Tuning an antibody against a bacterial antitoxin protein

The starting design is an antibody Fv that lies across a largely helical, acidic face of its target, a ribbon-helix-helix domain protein from Eubacteriales that is the antitoxin component of a toxin-antitoxin system. Every structure and binding effect described here is a computed prediction, not a measurement.

Target: MVKDAYDMFFKNISMQFHDDSLVNALVEDAEELAKYGEKRVALENFLENVLANEVTISKEAVTLAEKAFSDAPNDYDIEIINELKKTDVT

Starting design: VH: QVQLQQSGAELVRPGTSVKVSCKASGYTFTNSIIEWIKQRPGQGLEWIGVIFQVLDLTNYNEKFRVKATLTADKSSSTAYMQLSSLTSDDSAVYFCARYLSFYWGQGTLVTVSA VL: DIVMTQAAPSVPVTPGESVSISCRSSKSLLHSNGYSSLFWFLQRPGQSPQVLIYRGSLRFSGVPDRFSGSGSGTAFTLRISRVEAEDVGVYYCMQSLDPQKTFGSGTRLEIK

The prefixes H: and L: mark the binder's heavy and light chains, and unprefixed residues belong to the target. Numbering runs sequentially along each chain rather than following an antibody scheme.

The CDR-H2 loop covers Leu33, Tyr36 and Val41, while CDR-H3 rests against Ala25 and Glu28. L:Arg55 forms a salt bridge with Glu28, as does L:Lys101 with Glu32. Each trial is made on, and compared with, the best design so far, called the template.

Trial 1. Is H:L55N/L:L97D predicted to make the binder stickier?

Result: No, less sticky. In the template, H:Leu55 lies against Leu33, Glu38 and Val41, and L:Leu97 grazes Lys35. The variant has no reliable pose. Polar asparagine may suit that mostly greasy patch poorly, but the two mutations are not separated.

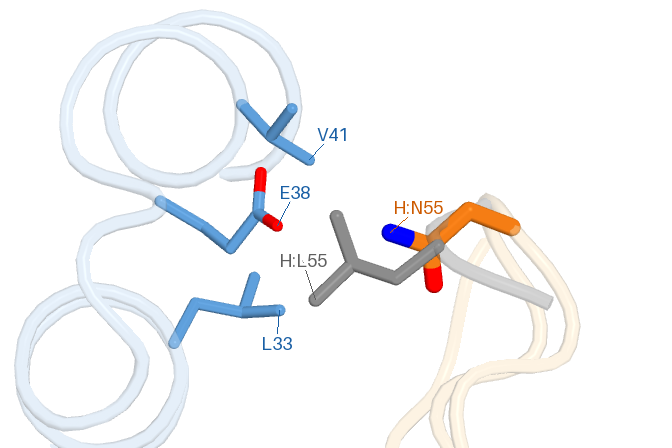
H:L55N beside target Leu33, Glu38 and Val41, with the old side chain gray, the new one orange and target residues blue. These views use one predicted model apiece and draw its polar contacts as dashes; the description keeps to bonds found in a majority of the models.

Trial 2. What is the computed binding consequence of H:T28N?

Result: Reduced binding. H:Thr28, in CDR-H1, only brushes Asn49 and Ala52, and the variant cannot be placed with confidence. Such light contact does not explain the loss.

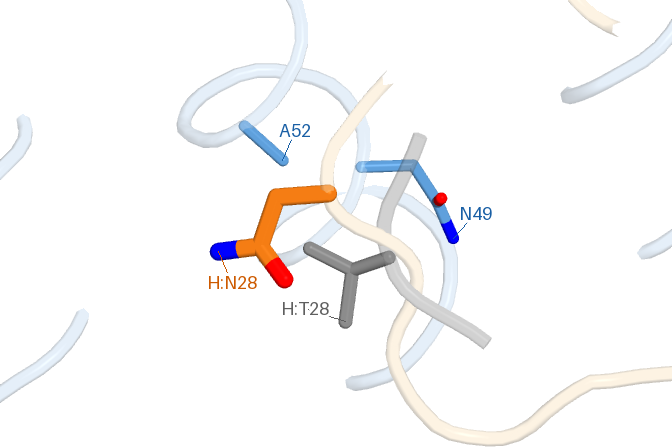
H:T28N, laid onto the template's pose, near target Asn49 and Ala52.

Trial 3. Does H:S32Y/H:F52Y improve predicted binding, or is it a liability?

Result: It is a liability. H:Ser32 has no lasting target contact, whereas H:Phe52 presses against Glu32, Leu33 and Tyr36. Both mutations add bulk and could crowd their loops, though the variant's pose is too uncertain to tell.

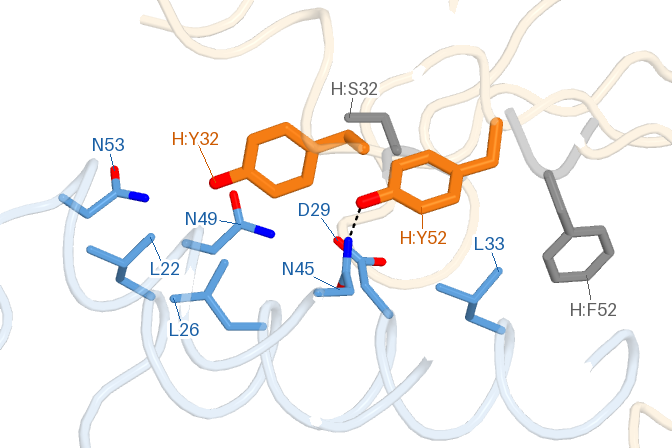
H:S32Y/H:F52Y with target residues including Leu26, Asp29, Leu33 and Asn45.

Trial 4. After H:F52W/H:L55I/L:Y54E/L:F60Y, is the binder expected to attach better?

Result: No, less well, and no dependable pose emerges. The original heavy-chain residues sit over Leu33, framework residue L:Tyr54 hydrogen-bonds to Asn24, and L:Phe60 meets Ser21. An oversized tryptophan or a glutamate facing an acidic surface could be responsible, but no mutation is isolated.

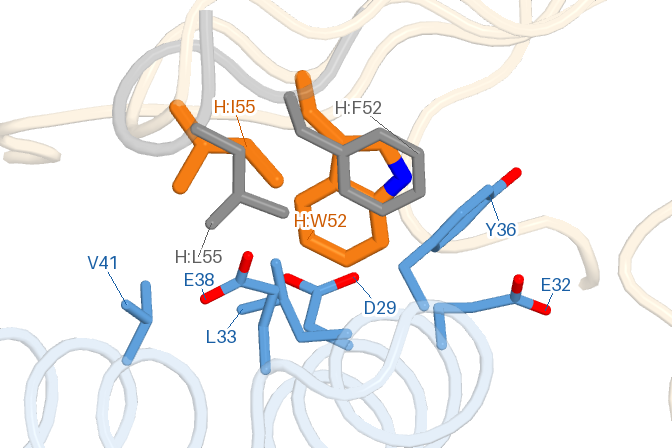
H:F52W/H:L55I with target Asp29, Glu32, Leu33, Tyr36, Glu38 and Val41.

Trial 5. Does H:T30D reduce the modelled affinity?

Result: Yes, it seems to decrease. H:Thr30 lightly touches Glu48 and Asn49 from CDR-H1. Repulsion between the new aspartate and Glu48 is a reasonable inference, although there is no trustworthy pose to confirm it.

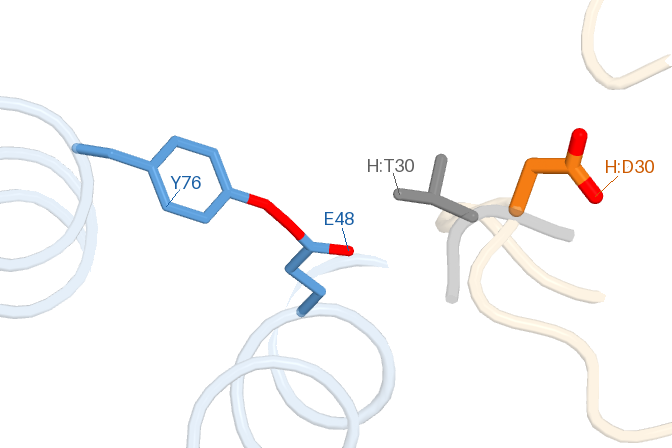
H:T30D, laid onto the template's pose, near target Glu48 and Tyr76.

Trial 6. Would H:F102Y/L:R55H help or hurt the predicted interaction?

Result: Hurt. H:Phe102 rests on Ala25 and Glu28, and L:Arg55 pairs with that same glutamate. Histidine, shorter and mostly uncharged, probably cannot keep the salt bridge. The new pose is uncertain, however, and the added tyrosine hydroxyl may also matter.

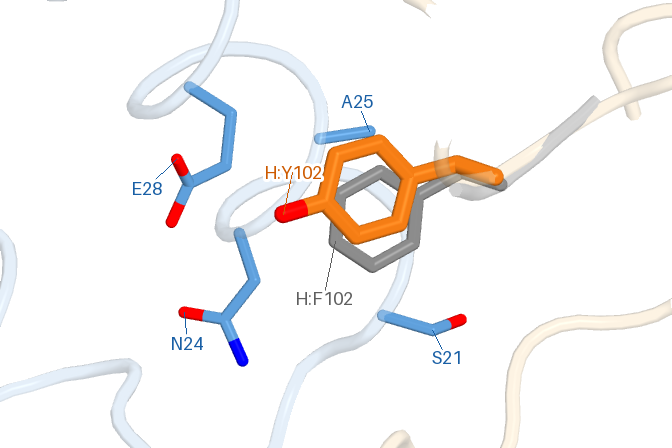
H:F102Y, laid onto the template's pose, with target Ser21, Asn24, Ala25 and Glu28.

Trial 7. Is the binder predicted to be stickier with H:T28Y/H:F52M/H:Y99L/L:L58Y?

Result: Yes, stickier, and this variant becomes the template. In CDR-H3, H:Tyr99 only skims Asp29, but H:Leu99 settles against both Ala25 and Asp29. Flexible H:Met52 keeps the phenylalanine's contacts with Glu32, Leu33 and Tyr36. The new tyrosines stay peripheral, H:Tyr28 brushing Asn49, Ala52 and Asn53, and L:Tyr58 just reaching His18 and Asn24.

Elsewhere, H:Val54 gains contact with Leu33, and L:Ser96 loses a hydrogen bond to Lys35. A closer fit of the slimmer side chains is a plausible cause, but the credit belongs to the whole set.

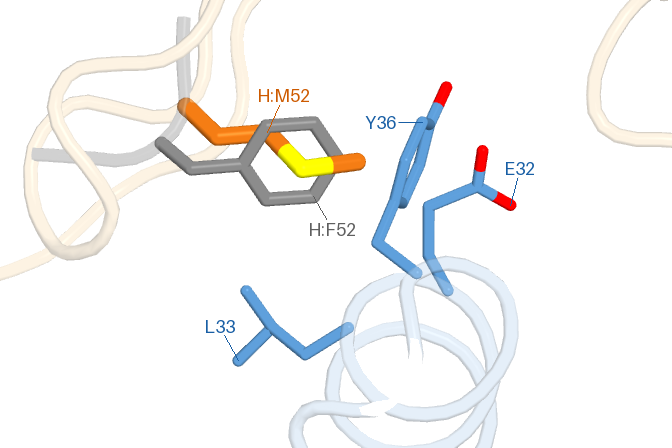
H:F52M with target Glu32, Leu33 and Tyr36.

Trial 8. What does L:R59K do to computed binding?

Result: Binding is essentially unaltered, so the template stays. L:Arg59, in CDR-L2, hardly reaches Ser21, and lysine makes no steady contact. H:Tyr27 also slips off Asn53. Exchanging one positive residue for another at the rim appears to matter little.

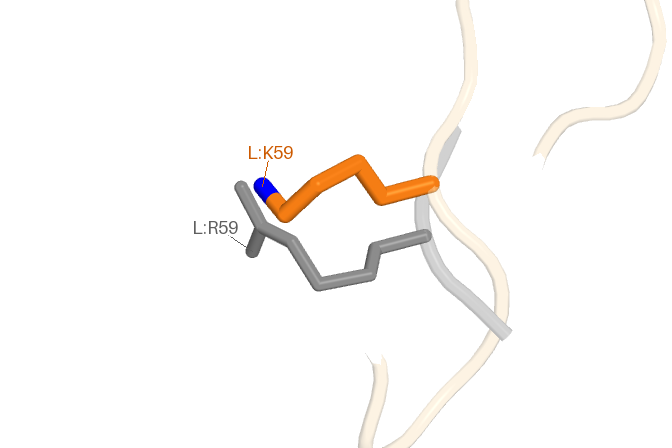
L:R59K, with no target residue close enough to be drawn.

Trial 9. Is H:L55I/L:P99F an improvement or a liability for predicted binding?

Result: An improvement, and both mutations are carried forward. H:Ile55 retains leucine's contacts with Leu33, Glu38 and Val41. In CDR-L3, the template's L:Pro99 meets Lys35, while L:Phe99 spans Lys35 and Tyr36. The backbones of L:Leu97 and L:Asp98 also gain hydrogen bonds to Lys35.

An aromatic ring suits both the hydrocarbon stem of a lysine and a neighboring tyrosine. The new contacts cluster around it, but neither mutation is tested alone. H:L55I also appears in trial 4, so a losing combination need not rule out its parts.

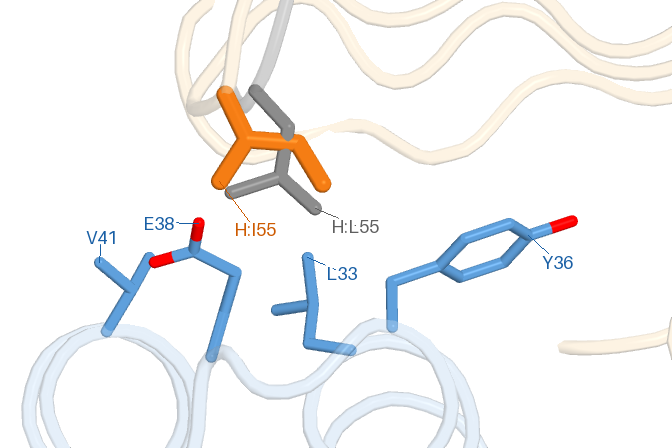
H:L55I with target Leu33, Tyr36, Glu38 and Val41.

Trial 10. With H:L100S, does the modelled binder attach better than before?

Result: Yes, it attaches better, and the mutation joins the template. H:Leu100 holds a nonpolar side chain against Glu32. H:Ser100 instead hydrogen-bonds to Glu32 and sits against Glu28. Giving the carboxylate a hydroxyl partner probably outweighs the loss of the L:Leu97 backbone bond to Lys35. L:Lys101 also no longer lies close to the like-charged Lys35, which may help.

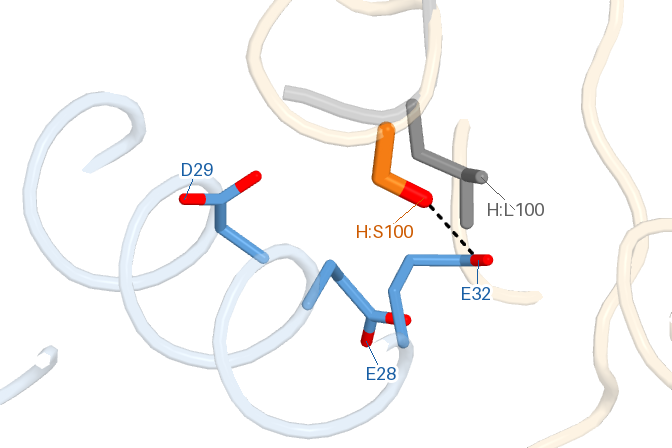
H:L100S with target Glu28, Asp29 and Glu32.

Trial 11. Does L:Y58R/L:L97D lower the predicted affinity?

Result: Yes, it seems to fall. L:Arg58 turns tyrosine's glancing contact into a hydrogen bond with the His18 backbone, while L:Asp97, like leucine, only grazes Lys35. CDR-H1 gains contacts, but H:Ser100 loses its bond to Glu32, and H:Leu99 and L:His31 lose their packing against Asp29 and Glu31, respectively. Gains at the edge apparently fail to repay losses at the center.

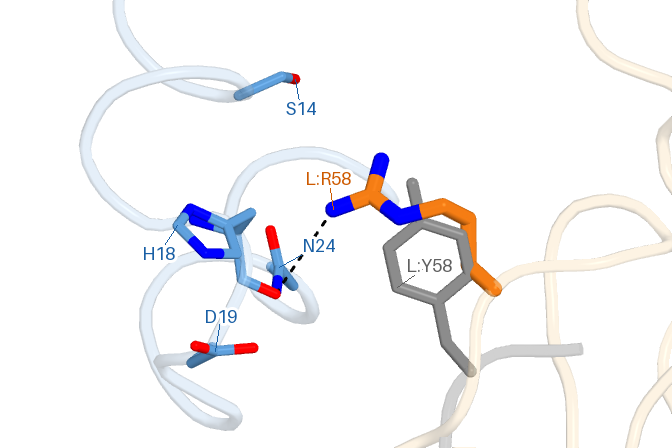
L:Y58R with target Ser14, His18, Asp19 and Asn24.

Trial 12. Would H:Y103G/L:Y54R/L:Y58S/L:D98S be expected to help or hurt binding?

Result: Hurt, by a large margin. L:Arg54 keeps tyrosine's hold on Asn24 and adds a salt bridge to Glu28, L:Ser98 preserves the backbone bond to Lys35, and L:Ser58 gives up a faint contact. Despite some gains elsewhere, H:Leu99 leaves Ala25 and Asp29, H:Ser100 loses its bond to Glu32, and H:Glu35 comes close to that like-charged residue.

Neither H:Tyr103 in the template nor its replacement steadily touches the target, but glycine may loosen CDR-H3. With four mutations together, that remains a guess.

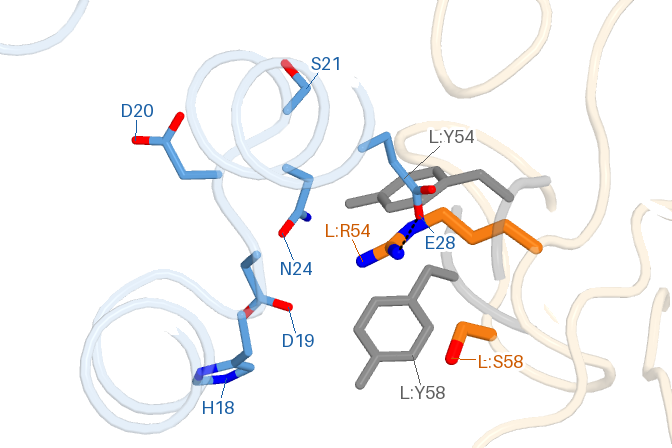
L:Y54R/L:Y58S with target residues including His18, Ser21, Asn24 and Glu28.

Trial 13. Does H:L99F make the modelled binder stickier?

Result: No, less sticky. Leucine lies on Ala25 and Asp29, whereas phenylalanine meets Glu28, Asp29 and Glu32. New contacts include a salt bridge from H:Arg98 to Asp29, but the hydrogen bonds from H:Ser100 to Glu32 and L:His31 to Glu31 disappear. The larger ring seems to intrude among acidic residues better served by polar partners.

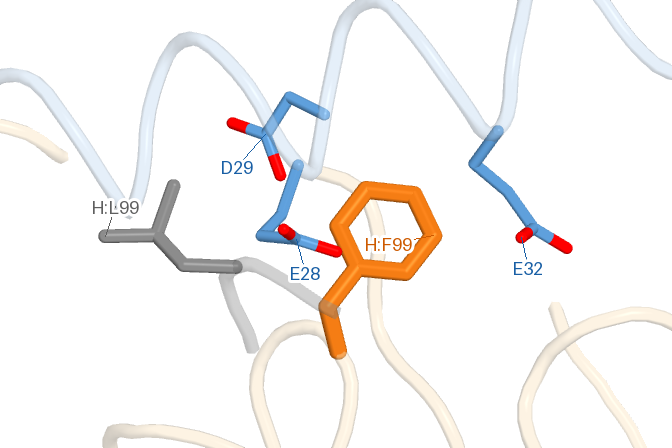
H:L99F, with the old binder laid onto the new pose, beside target Glu28, Asp29 and Glu32.

Trial 14. How does H:N59I affect predicted binding?

Result: Binding is greatly reduced. H:Asn59, in CDR-H2, both lies against Tyr36 and hydrogen-bonds to it. Isoleucine keeps the contact but cannot form the bond. H:Ser100 trades its Glu32 bond for one to the Glu28 backbone, H:Met52 leaves Glu32, and L:Tyr35 loses its bond to Ser14. This suggests that the asparagine helps align the wider interface.

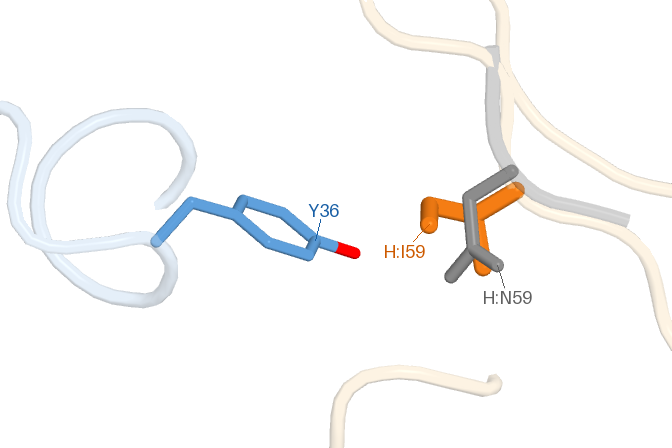
H:N59I with target Tyr36.

Trial 15. Does H:F29Y improve computed binding, or is it a liability?

Result: Neither. It is roughly neutral and is not kept. H:Phe29 rests on Asn49, while tyrosine has no steady contact, and H:Leu99 comes off Ala25. The contacts do not explain why these losses cost so little.

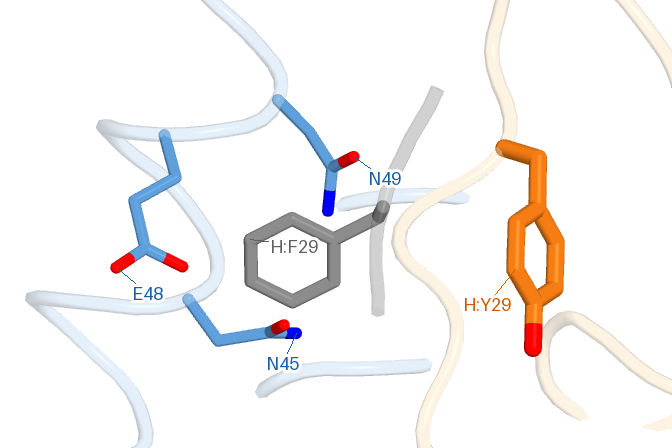
H:F29Y with target Asn45, Glu48 and Asn49.

Trial 16. After H:Y27G/H:F29Y/H:S100T/L:R55K, is the binder predicted to attach better?

Result: No, less well. Glycine removes the H:Tyr27 hydrogen bond to Asp29. L:Lys55 merely brushes Ser14 and Glu28, losing arginine's salt bridge and its bond to Asn24. H:Thr100 still touches Glu32 but bonds to the Glu28 backbone instead, and H:Tyr29 shifts to Leu22 and Leu26. The lost polar contacts probably outweigh new CDR-H1 bonds to Asn45 and Glu48, though no single mutation can be blamed.

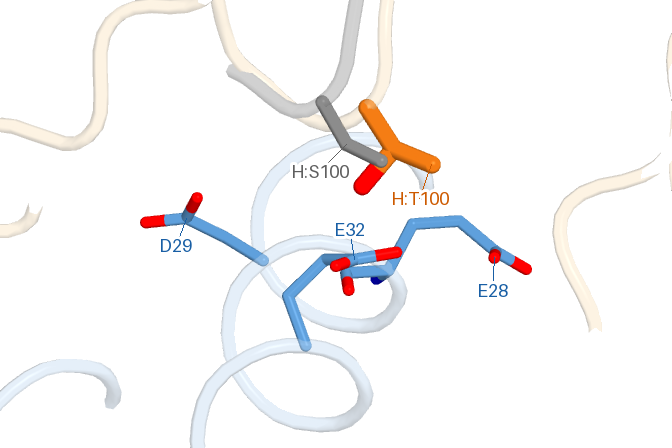
H:S100T with target Glu28, Asp29 and Glu32.

The best design overall is the template from trial 10, which carries H:T28Y/H:F52M/H:L55I/H:Y99L/H:L100S/L:L58Y/L:P99F. Its predicted binding is far better than that of the starting design, and its interface is modelled with confidence.

Final design: VH: QVQLQQSGAELVRPGTSVKVSCKASGYYFTNSIIEWIKQRPGQGLEWIGVIMQVIDLTNYNEKFRVKATLTADKSSSTAYMQLSSLTSDDSAVYFCARLSSFYWGQGTLVTVSA VL: DIVMTQAAPSVPVTPGESVSISCRSSKSLLHSNGYSSLFWFLQRPGQSPQVLIYRGSYRFSGVPDRFSGSGSGTAFTLRISRVEAEDVGVYYCMQSLDFQKTFGSGTRLEIK

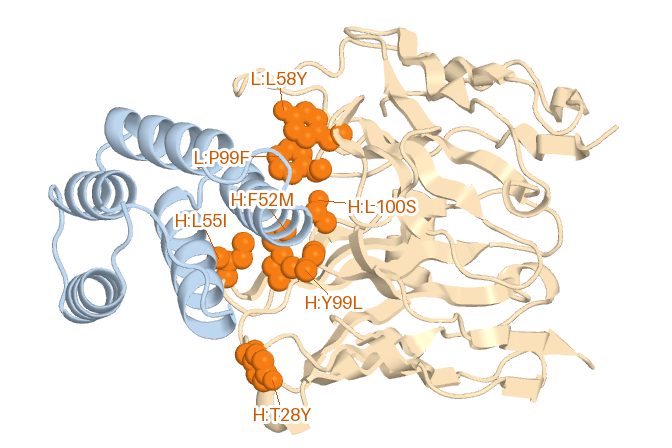
The whole final complex, with the target pale blue, the binder pale orange and side chains that differ from the start as orange spheres.

The predictions favor a binder that offers polar partners to the target's acidic helix. The clearest case is the small hydroxyl of H:Ser100 at Glu32, a bond missing from every later variant that fares worse. Around it, L:Lys101 pairs with Glu32 and L:Arg55 with Glu28, while H:Tyr27 bonds to Asp29 and L:His31 to Glu31. Against Ala25 and Asp29, H:Leu99 is preferred to an aromatic ring.

They also favor nonpolar cover over Leu33, Tyr36 and Val41, supplied by H:Ile33, H:Met52, H:Val54, H:Ile55, H:Leu57 and L:Phe99, although the mutations among these are supported only in combination. Tyr36 appears to need a hydrogen-bonding partner too, which H:Asn59 provides.

The predictions argue against a purely hydrophobic replacement for H:Asn59, an added acid near Glu48, and asparagine in place of H:Thr28. More tentatively, they disfavor larger rings in place of H:Phe52, a polar substitute for H:Leu55, and replacing L:Arg55. Above all, they favor keeping CDR-H3 seated on Asp29 and Glu32 over gaining contacts at the rim.